Client: The target is a TetR/AcrR family transcriptional regulator from Alphaproteobacteria, and the sequence used may be one domain of it: MADSIKRKGPGARREGVLDAAEALVLDTGAAHLTMDAVAARAGVSKGGVLHHFPTKSHLIQAMLDRLLVVFEADSVVVERLAGPDLRAQIHAWIRLAETPDPKVEGIAAALLSAAANEPELLSPFGVMMQQRLAQHRAHPDYALALAVRTALDGYWLCNALRMGPFTPEDHTAFFAMLHTIAEGIGSGGGG
The binder is a 63-residue minibinder, which starts as: MTSKEFKRYVRRNRKRLIAVLVDQLKYPAEEVEDLANLSDAELEEALDAFLQEIVDELEAEEE

Backbone model:
């Protein structure tokens, strides 16, 4: 039996608070994200939450930072699994979007709504998107890749805003068509 | 992104990453024939080896 030396350090408690906040937004949406509710869910005092996140905006920013890490990790994996070829990378991006983690998608949708009054909180996602695009701008078929990526983002946005519930059949057809369109991207060193 | 954050990502996303790996292996490429018959366990092992390279790179940057 290992003696638990002490309660976990400040980093572990901060992560536990973030886990609780994520669970709350998945269960009840961002409107019910309050410091009291997070404290109750995390099993800590309100002061314990406020120590890490002095305001709701600080908490929302930290939750968005976690999402940004997920999207950055997606980029790293796409680059390593698909290599430098644009066509292969676009196929990998289509696959990742087709098989989303429902928890990540639910948290992202809830936080998009919460960030509506503080749109600067979303600026790091814009920077990330520019970085993803910039690496391929010299490719002769860049515009085709851009169209596919924009369609992926639009599909996601429609779902997140509840502007077009897509059936499972729509989902399958949409992603199959994007793979077909992606085959129009020339392989190799367009660079 | 830290190695700790990447390891958390991997734990939460293993099924998505397997799907990407399988999809990449389905492309007609002259050098992927031997991967067509991998068992689930062999796919997991291949993914783990690949992801460990990323972890090692991240840890090296942290030192």
């Amino acid at each position: 039996m290992a003696d638990s030396i002490k309660r976990k350090g400040p980093g572990a408690r901060r992560e536990g608070v973030l886990d609780a906040a994520e669970a709350l937004v998945l269960d009840t949406g961002a409107a019910h994200l309050t410091m009291d509710a997070v404290a109750a869910r995390a099993g800590v005092s309100k002061g314990g939450v406020l120590h890490h996140f002095p305001t709701k905006s600080h908490l929302i920013q930290a939750m968005l930072d976690r999402l940004l890490v997920v999207f950055e990790a997606d980029s790293v994996v796409v680059e390593r699994l698909a290599g430098p070829d644009l066509r292969a990378q676009i196929h990998a991006w289509i696959r990742l979007a087709e098989t989303p983690d429902p928890k990540v998608e639910g948290i992202a949708a809830a936080l998009l709504s919460a960030a509506a009054n503080e749109p600067e909180l979303l600026s790091p996602f814009g920077v990330m998107m520019q970085q993803r695009l910039a690496q391929h701008r010299a490719h002769p078929d860049y515009a085709l890749a851009l169209a596919v990526r924009t369609a992926l983002d639009g599909y996601w946005l429609c779902n997140a805003l509840r502007m077009g519930p897509f059936t499972p059949e729509d989902h399958t057809a949409f992603f199959a068509m994007l793979h077909t369109i992606a085959e129009g991207i020339g392989s190799g060193g367009g660079g | 992104m830290t190695s700790k954050e990447f390891k958390r990502y991997v734990r939460r996303n293993r099924k998505r990453l397997i799907a990407v790996l399988v999809d990449q292996l389905k492309y007609p490429a002259e050098e992927v024939e031997d991967l067509a018959n991998l068992s689930d366990a062999e796919l997991e092992e291949a993914l783990d080896a690949f992801l460990q390279e990323i972890v090692d790179e991240l840890e090296a940057e942290e030192e």
The structures here are computed, and every effect on binding is presumably a reasonable guess from a structure prediction model, not a measured result.
The first variant has one mutation, Arg16Val in helix 1. What does Arg16 do, and what happens without it?

Consultant: Arg16 forms a salt bridge with the target's Asp74, hydrogen-bonds to the backbone of target residues Leu96 and Thr99, and packs against Leu96, Thr99, Pro100 and Asp101. The variant ranks far lower than the starting design, which stays the reference. Val16 touches only the target's Arg95 and Leu96. Probably the loss of charge matters most, since valine cannot pair with Asp74.

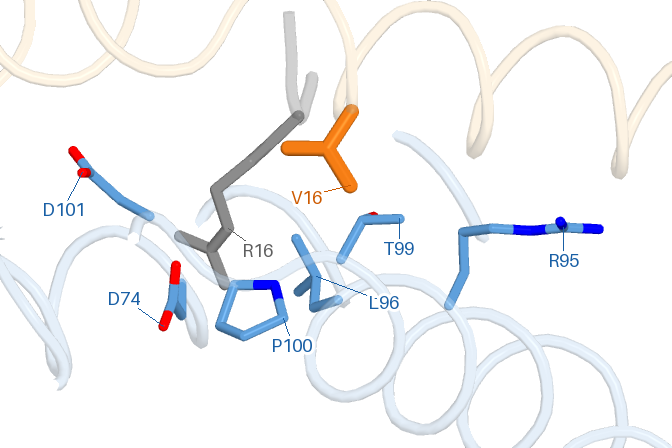
Close-up of Arg16Val, with the old side chain gray, the new one orange and the target's Asp74, Arg95, Leu96, Thr99, Pro100 and Asp101 blue. Here and below, any dashes link polar atoms that lie close in one sampled model; only those that persist from model to model count as bonds in the text.

Client: Next come three mutations together: Tyr9Leu and Ala19Leu in helix 1, and Glu57Gln in helix 2. What do the old residues touch?

Consultant: Tyr9 packs among the target's Val70, Ala73, Asp74 and Val77 and hydrogen-bonds to Asp74. Ala19 rests on the target's Arg95, and Glu57 forms a salt bridge with the target's Arg80. Predicted binding is much weaker for this variant, so the reference is unchanged. The model gives no trustworthy placement for the new side chains. Leucine cannot replace tyrosine's hydrogen bond, nor glutamine the charge of glutamate, but the result cannot be pinned on any one mutation.

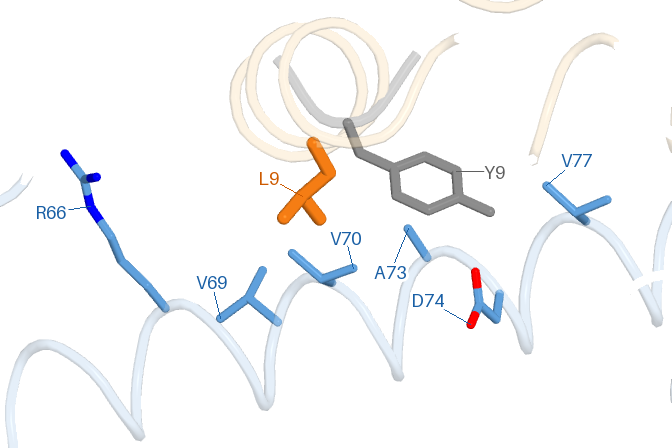
Close-up of Tyr9Leu, with the target's Arg66, Val69, Val70, Ala73, Asp74 and Val77.

Client: Now Asp23Trp, further along helix 1. Does a large aromatic side chain help there?

Consultant: Asp23 packs against the target's Arg95 and forms a salt bridge with it. With tryptophan the variant comes out behind in the prediction, and the reference stands. Trp23 covers more of the target, reaching His91, Arg95 and His179, while the binder's Tyr27 loses its contact with His91. The likely reason is that the added surface doesn't make up for the lost negative charge opposite Arg95.

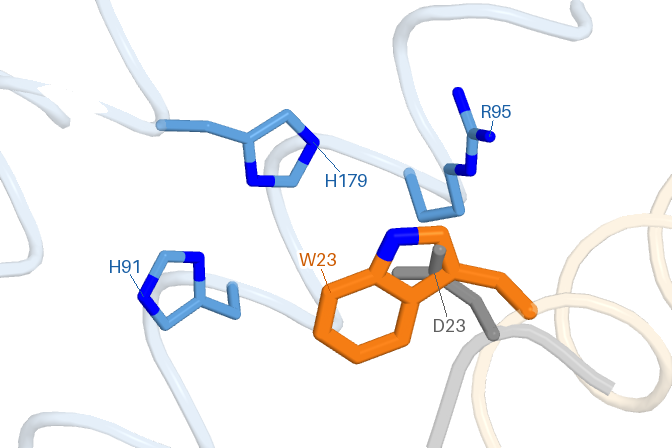
Close-up of Asp23Trp, with the target's His91, Arg95 and His179.

Client: One residue on, the mutation is Gln24Val. What does Gln24 contribute?

Consultant: It packs on the target's Ala82 and hydrogen-bonds to the backbone of the target's Ala88. Replacing it is predicted to stabilize the complex, so this variant becomes the reference and Val24 is carried forward. Val24 touches the target's Leu81 and Ala82. Elsewhere, the binder's Arg12 gains a salt bridge with the target's Asp101, and Asn13 a hydrogen bond to it. A nonpolar side chain probably suits these nonpolar neighbors better than glutamine does.

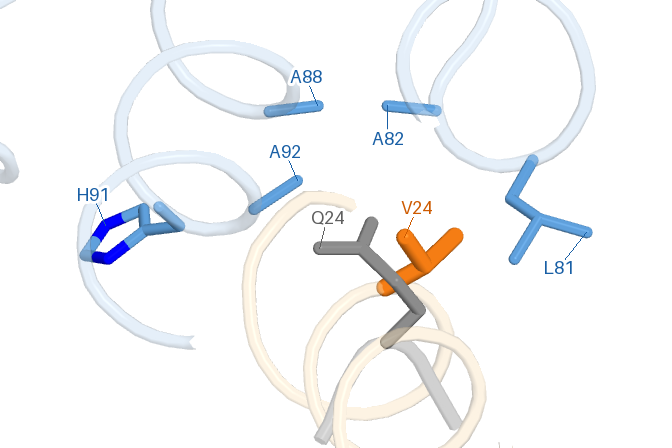
Close-up of Gln24Val, with the target's Leu81, Ala82, Ala88, His91 and Ala92.

Client: With Val24 on the target's Leu81 and Ala82, would a longer nonpolar side chain do more? The variant is Val24Met.

Consultant: It scores below the reference, which keeps Val24. Met24 touches the same two target residues, so the contacts at this position don't explain the drop. Away from it, Asn13 loses its hydrogen bond to the target's Asp101 and Arg12 its contact with the target's Lys103, which may contribute.

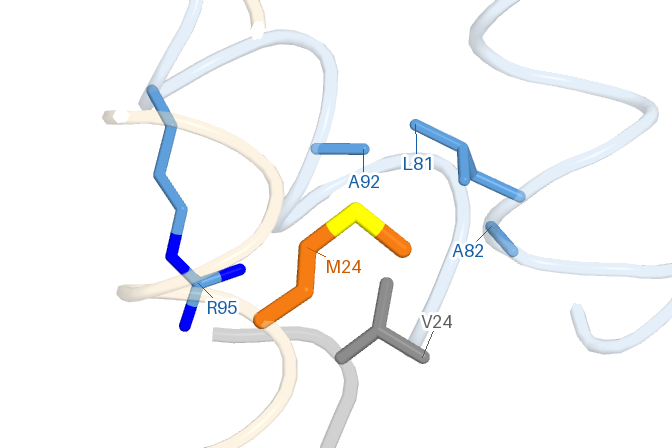
Close-up of Val24Met, with the target's Leu81, Ala82, Ala92 and Arg95.

Client: Back to position 16, where the reference still has arginine, paired with the target's Asp74 and bound to the loop at Thr99 to Asp101. What about Arg16Ser, small but polar?

Consultant: This variant is predicted to destabilize the complex strongly, and it is not carried forward. Ser16 still hydrogen-bonds to the target's Thr99, including its backbone, but the salt bridge with Asp74 is gone. Serine is probably too short, and has no charge, to do arginine's work.

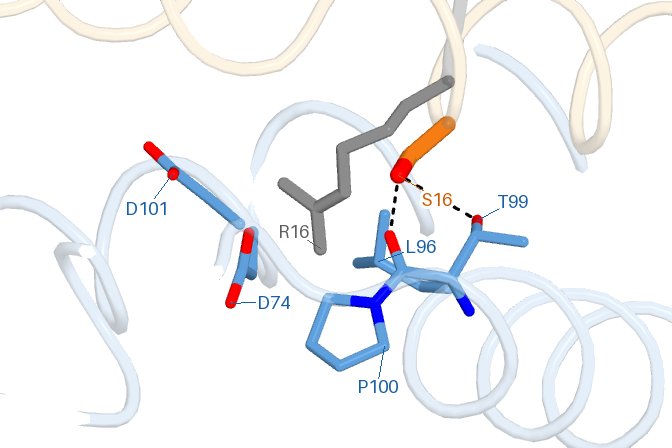
Close-up of Arg16Ser, with the target's Asp74, Leu96, Thr99, Pro100 and Asp101.

Client: Ser39Thr is in a loop. Does Ser39 touch the target at all?

Consultant: Not steadily. The variant ranks level with the reference, which is kept as it was. Thr39 makes no steady contact either, so a small change between two similar polar residues would be expected to matter little here.

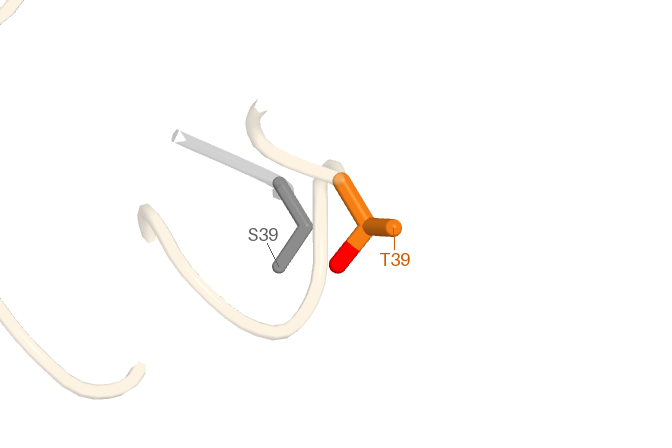
Close-up of Ser39Thr, where no target residue is close enough to be drawn.

Client: Another triple: Met1Gln, Arg16Tyr and Val24Leu. What is being replaced?

Consultant: Met1, in the loop at the start of the chain, packs on the target's Val69, Glu72 and Ala73, and its backbone hydrogen-bonds to Glu72. Arg16 holds Asp74 and the loop as before, and Val24 sits on Leu81 and Ala82. The variant comes out far behind in the prediction, leaving the reference in place. The modelled interface is too uncertain to read new contacts from. Tyrosine lacks the positive charge that pairs with Asp74, which may be part of it, but the three effects can't be separated.

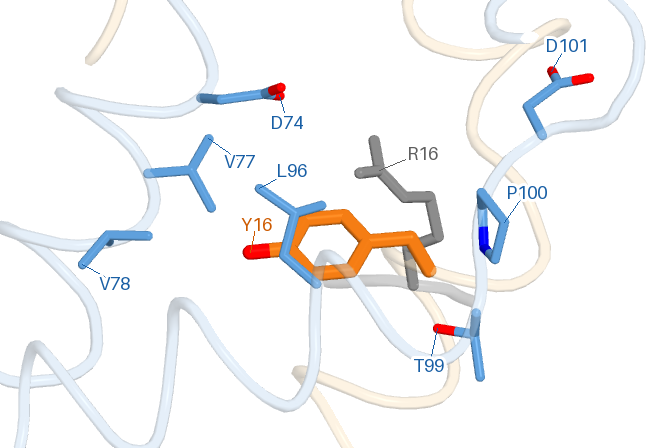
Close-up of Arg16Tyr, with the target's Asp74, Val77, Val78, Leu96, Thr99, Pro100 and Asp101.

Client: Then Arg16Lys alone. It keeps the positive charge; is that enough to hold the target's Asp74 and the loop?

Consultant: Apparently not: predicted binding is weaker, though the drop is smaller than with valine or serine, and arginine stays in the reference. Lys16 packs on the target's Leu96 and Thr99, but shows neither the salt bridge with Asp74 nor the hydrogen bonds to the target's backbone. Arginine's larger, multiply hydrogen-bonding head group is probably what lets it serve both.

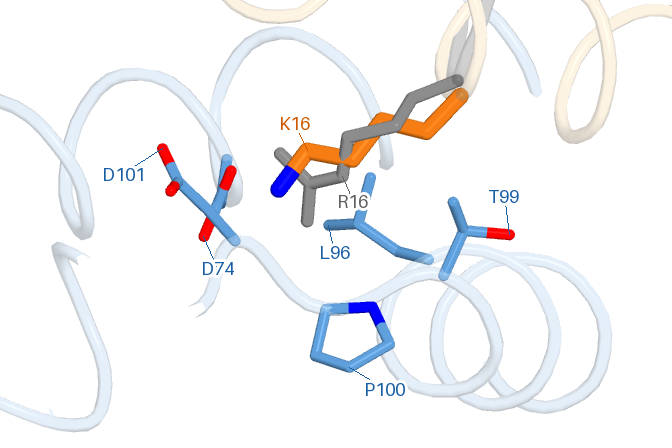
Close-up of Arg16Lys, with the target's Asp74, Leu96, Thr99, Pro100 and Asp101.

Client: Three helix 1 mutations follow: Glu5Lys, Leu17Val and Tyr27Phe. What do those residues hold?

Consultant: Glu5 packs on the target's Val69, Leu17 on its Val77, and Tyr27 on its His91 and Glu183. The variant scores far below the reference, so none of the three is kept. The binder is modelled in a different pose: Lys5 comes only marginally near the target's Gln131, Val17 touches Val69, and Phe27 has no steady contact. Since the whole binder moves, the contacts can't say which mutation is responsible.

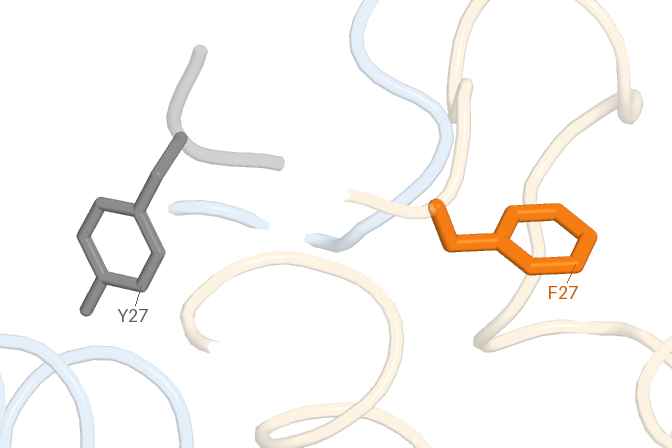
Close-up of Tyr27Phe, with the old binder laid onto the new pose and no target residue close enough to be drawn.

Client: Ala19Trp puts a very large side chain where alanine rests on the target's Arg95. Is there room?

Consultant: The variant ranks lower, and Ala19 remains in the reference. Trp19 leaves Arg95 and packs on the target's Thr99 and Asp101, the binder shifts, and Tyr9 loses its hydrogen bond to the target's Asp74. Tryptophan's bulk is the likely cause.

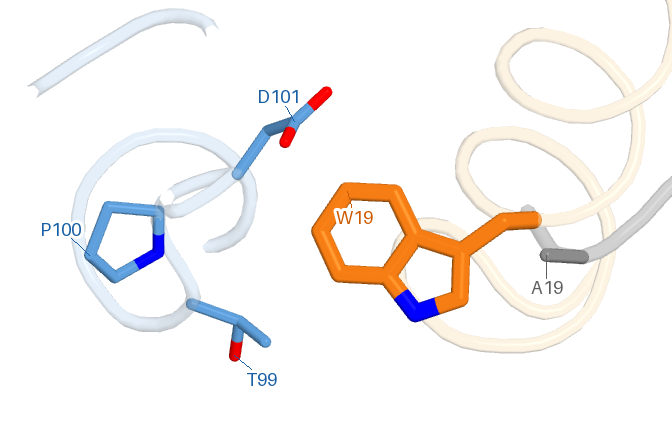
Close-up of Ala19Trp, with the old binder laid onto the new pose and the target's Thr99, Pro100 and Asp101.

Client: Next, Met1Gln, Asn13His and Tyr27Arg together. What is at stake?

Consultant: Met1 has its contacts with the target's Val69, Glu72 and Ala73, Asn13 packs on and hydrogen-bonds to the target's Asp101, and Tyr27 packs on His91 and Glu183. Together the mutations are predicted to destabilize the complex by a wide margin, and the reference is unchanged. No reliable new contacts emerge, so neither the cause nor the share of each mutation can be told.

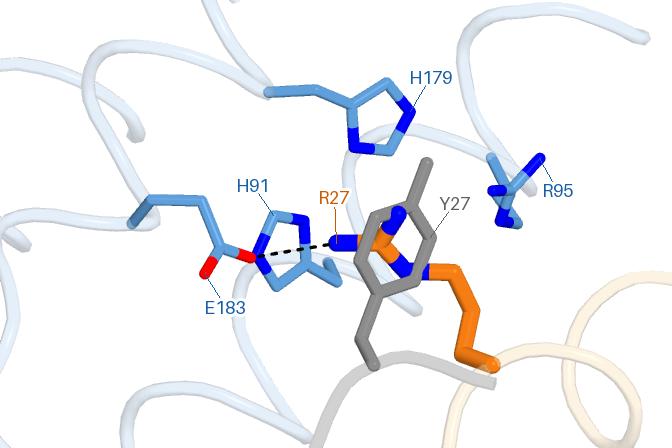
Close-up of Tyr27Arg, with the target's His91, Arg95, His179 and Glu183.

Client: Another three in helix 1: Glu5Gln, Asp23Glu and Pro28Gln. Glu5 touches the target's Val69, Asp23 pairs with its Arg95, and Pro28 has no steady contact. How does this set do?

Consultant: It comes out ahead in the prediction and becomes the new reference, carrying all three mutations alongside Val24. Gln5 still packs on Val69. Glu23 keeps the salt bridge with Arg95 and also reaches the target's His91 and His179, while Gln28 only grazes Leu81 and Ala82. Glutamate has the same charge as aspartate on a longer side chain, which may help, but the gain belongs to the set.

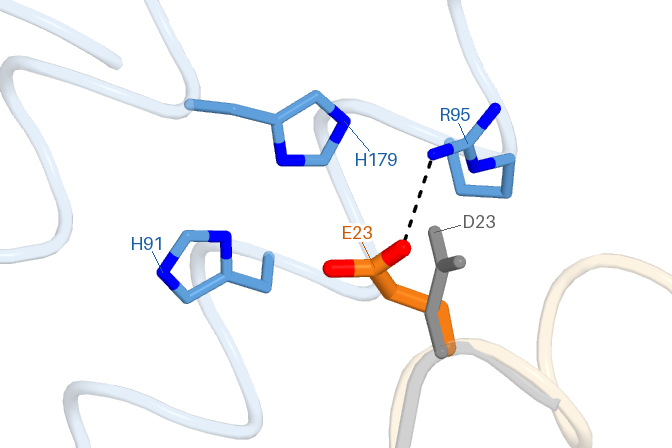
Close-up of Asp23Glu, with the target's His91, Arg95 and His179.

Client: Val24Met again, now in this new reference, where Val24 touches the target's Leu81, Ala82 and Ala92. Does the changed background alter the answer?

Consultant: No, the variant again scores below the reference, and Val24 stays. Met24 even adds contacts with the target's Ala88 and His91, so its own contacts don't explain the result. As before, Asn13 loses its hydrogen bond to the target's Asp101, and Arg12 its packing there, which may be part of the cost.

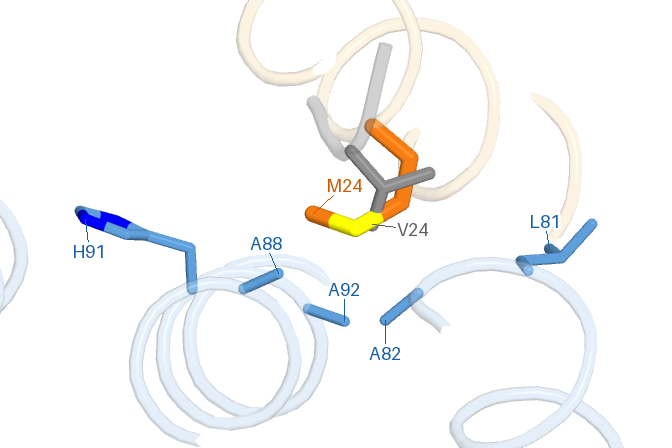
Close-up of Val24Met in the newer reference, with the target's Leu81, Ala82, Ala88, His91 and Ala92.

Client: And Ala19Lys, a long charged side chain beside the target's Arg95?

Consultant: Predicted binding is weaker, so alanine is kept. Lys19 still packs on Arg95, but both are positively charged, and that repulsion is a likely reason.

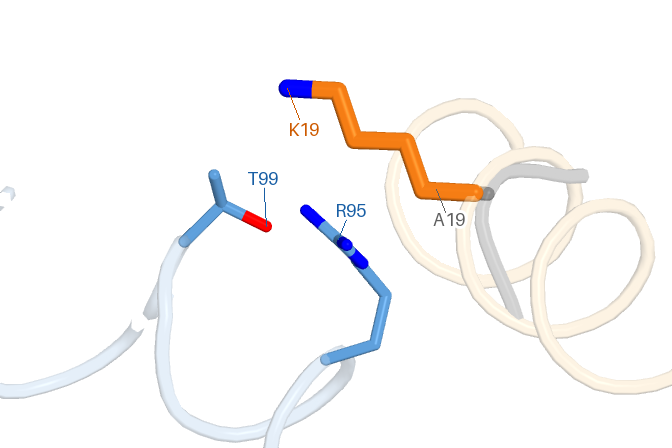
Close-up of Ala19Lys, with the target's Arg95 and Thr99.

Client: Which design is the overall best, then?

Consultant: The reference that came from Glu5Gln, Asp23Glu and Pro28Gln on top of Gln24Val. It is predicted to rank far above the starting design, and its sequence is: MTSKQFKRYVRRNRKRLIAVLVEVLKYQAEEVEDLANLSDAELEEALDAFLQEIVDELEAEEE

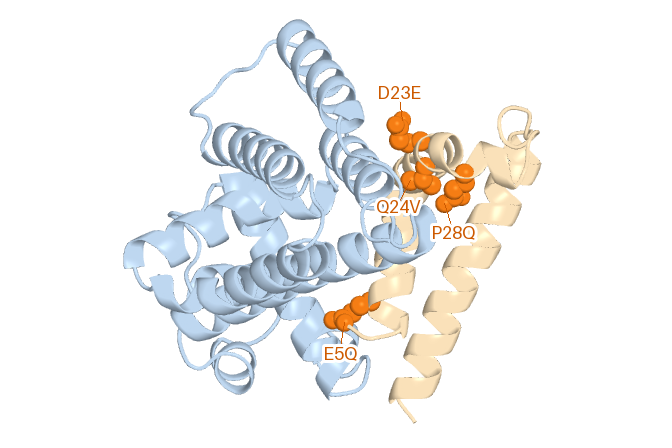
The whole final complex, with the target pale blue, the binder pale orange and the side chains that differ from the start shown as orange spheres.

Client: What does this target want from a binder?

Consultant: The predictions favor arginine at position 16 above all, where it meets both Asp74 and the loop from Leu96 to Asp101. Valine, serine and lysine each lose there on their own, and tyrosine loses in a set. Positive charge alone isn't enough.

Position 24 favors a compact nonpolar side chain against the target's Leu81, Ala82 and Ala92. Valine beats glutamine, and methionine falls short twice; leucine was tried only within a losing set. Position 23 favors a negative charge facing Arg95: tryptophan loses, while glutamate arrives in a winning set, so its own share is unknown. Position 19 favors small alanine, since tryptophan and lysine both lose, and leucine was in a losing set.

Other positions are less certain. Met1, Tyr9 and Tyr27 make contacts worth keeping, as do Asn13 near Asp101 and Glu57 opposite Arg80, but they changed only in losing sets. What to avoid, on these predictions, is trading a charge that has a partner for mere bulk, putting positive charge beside Arg95, or judging a mutation by its contact count alone.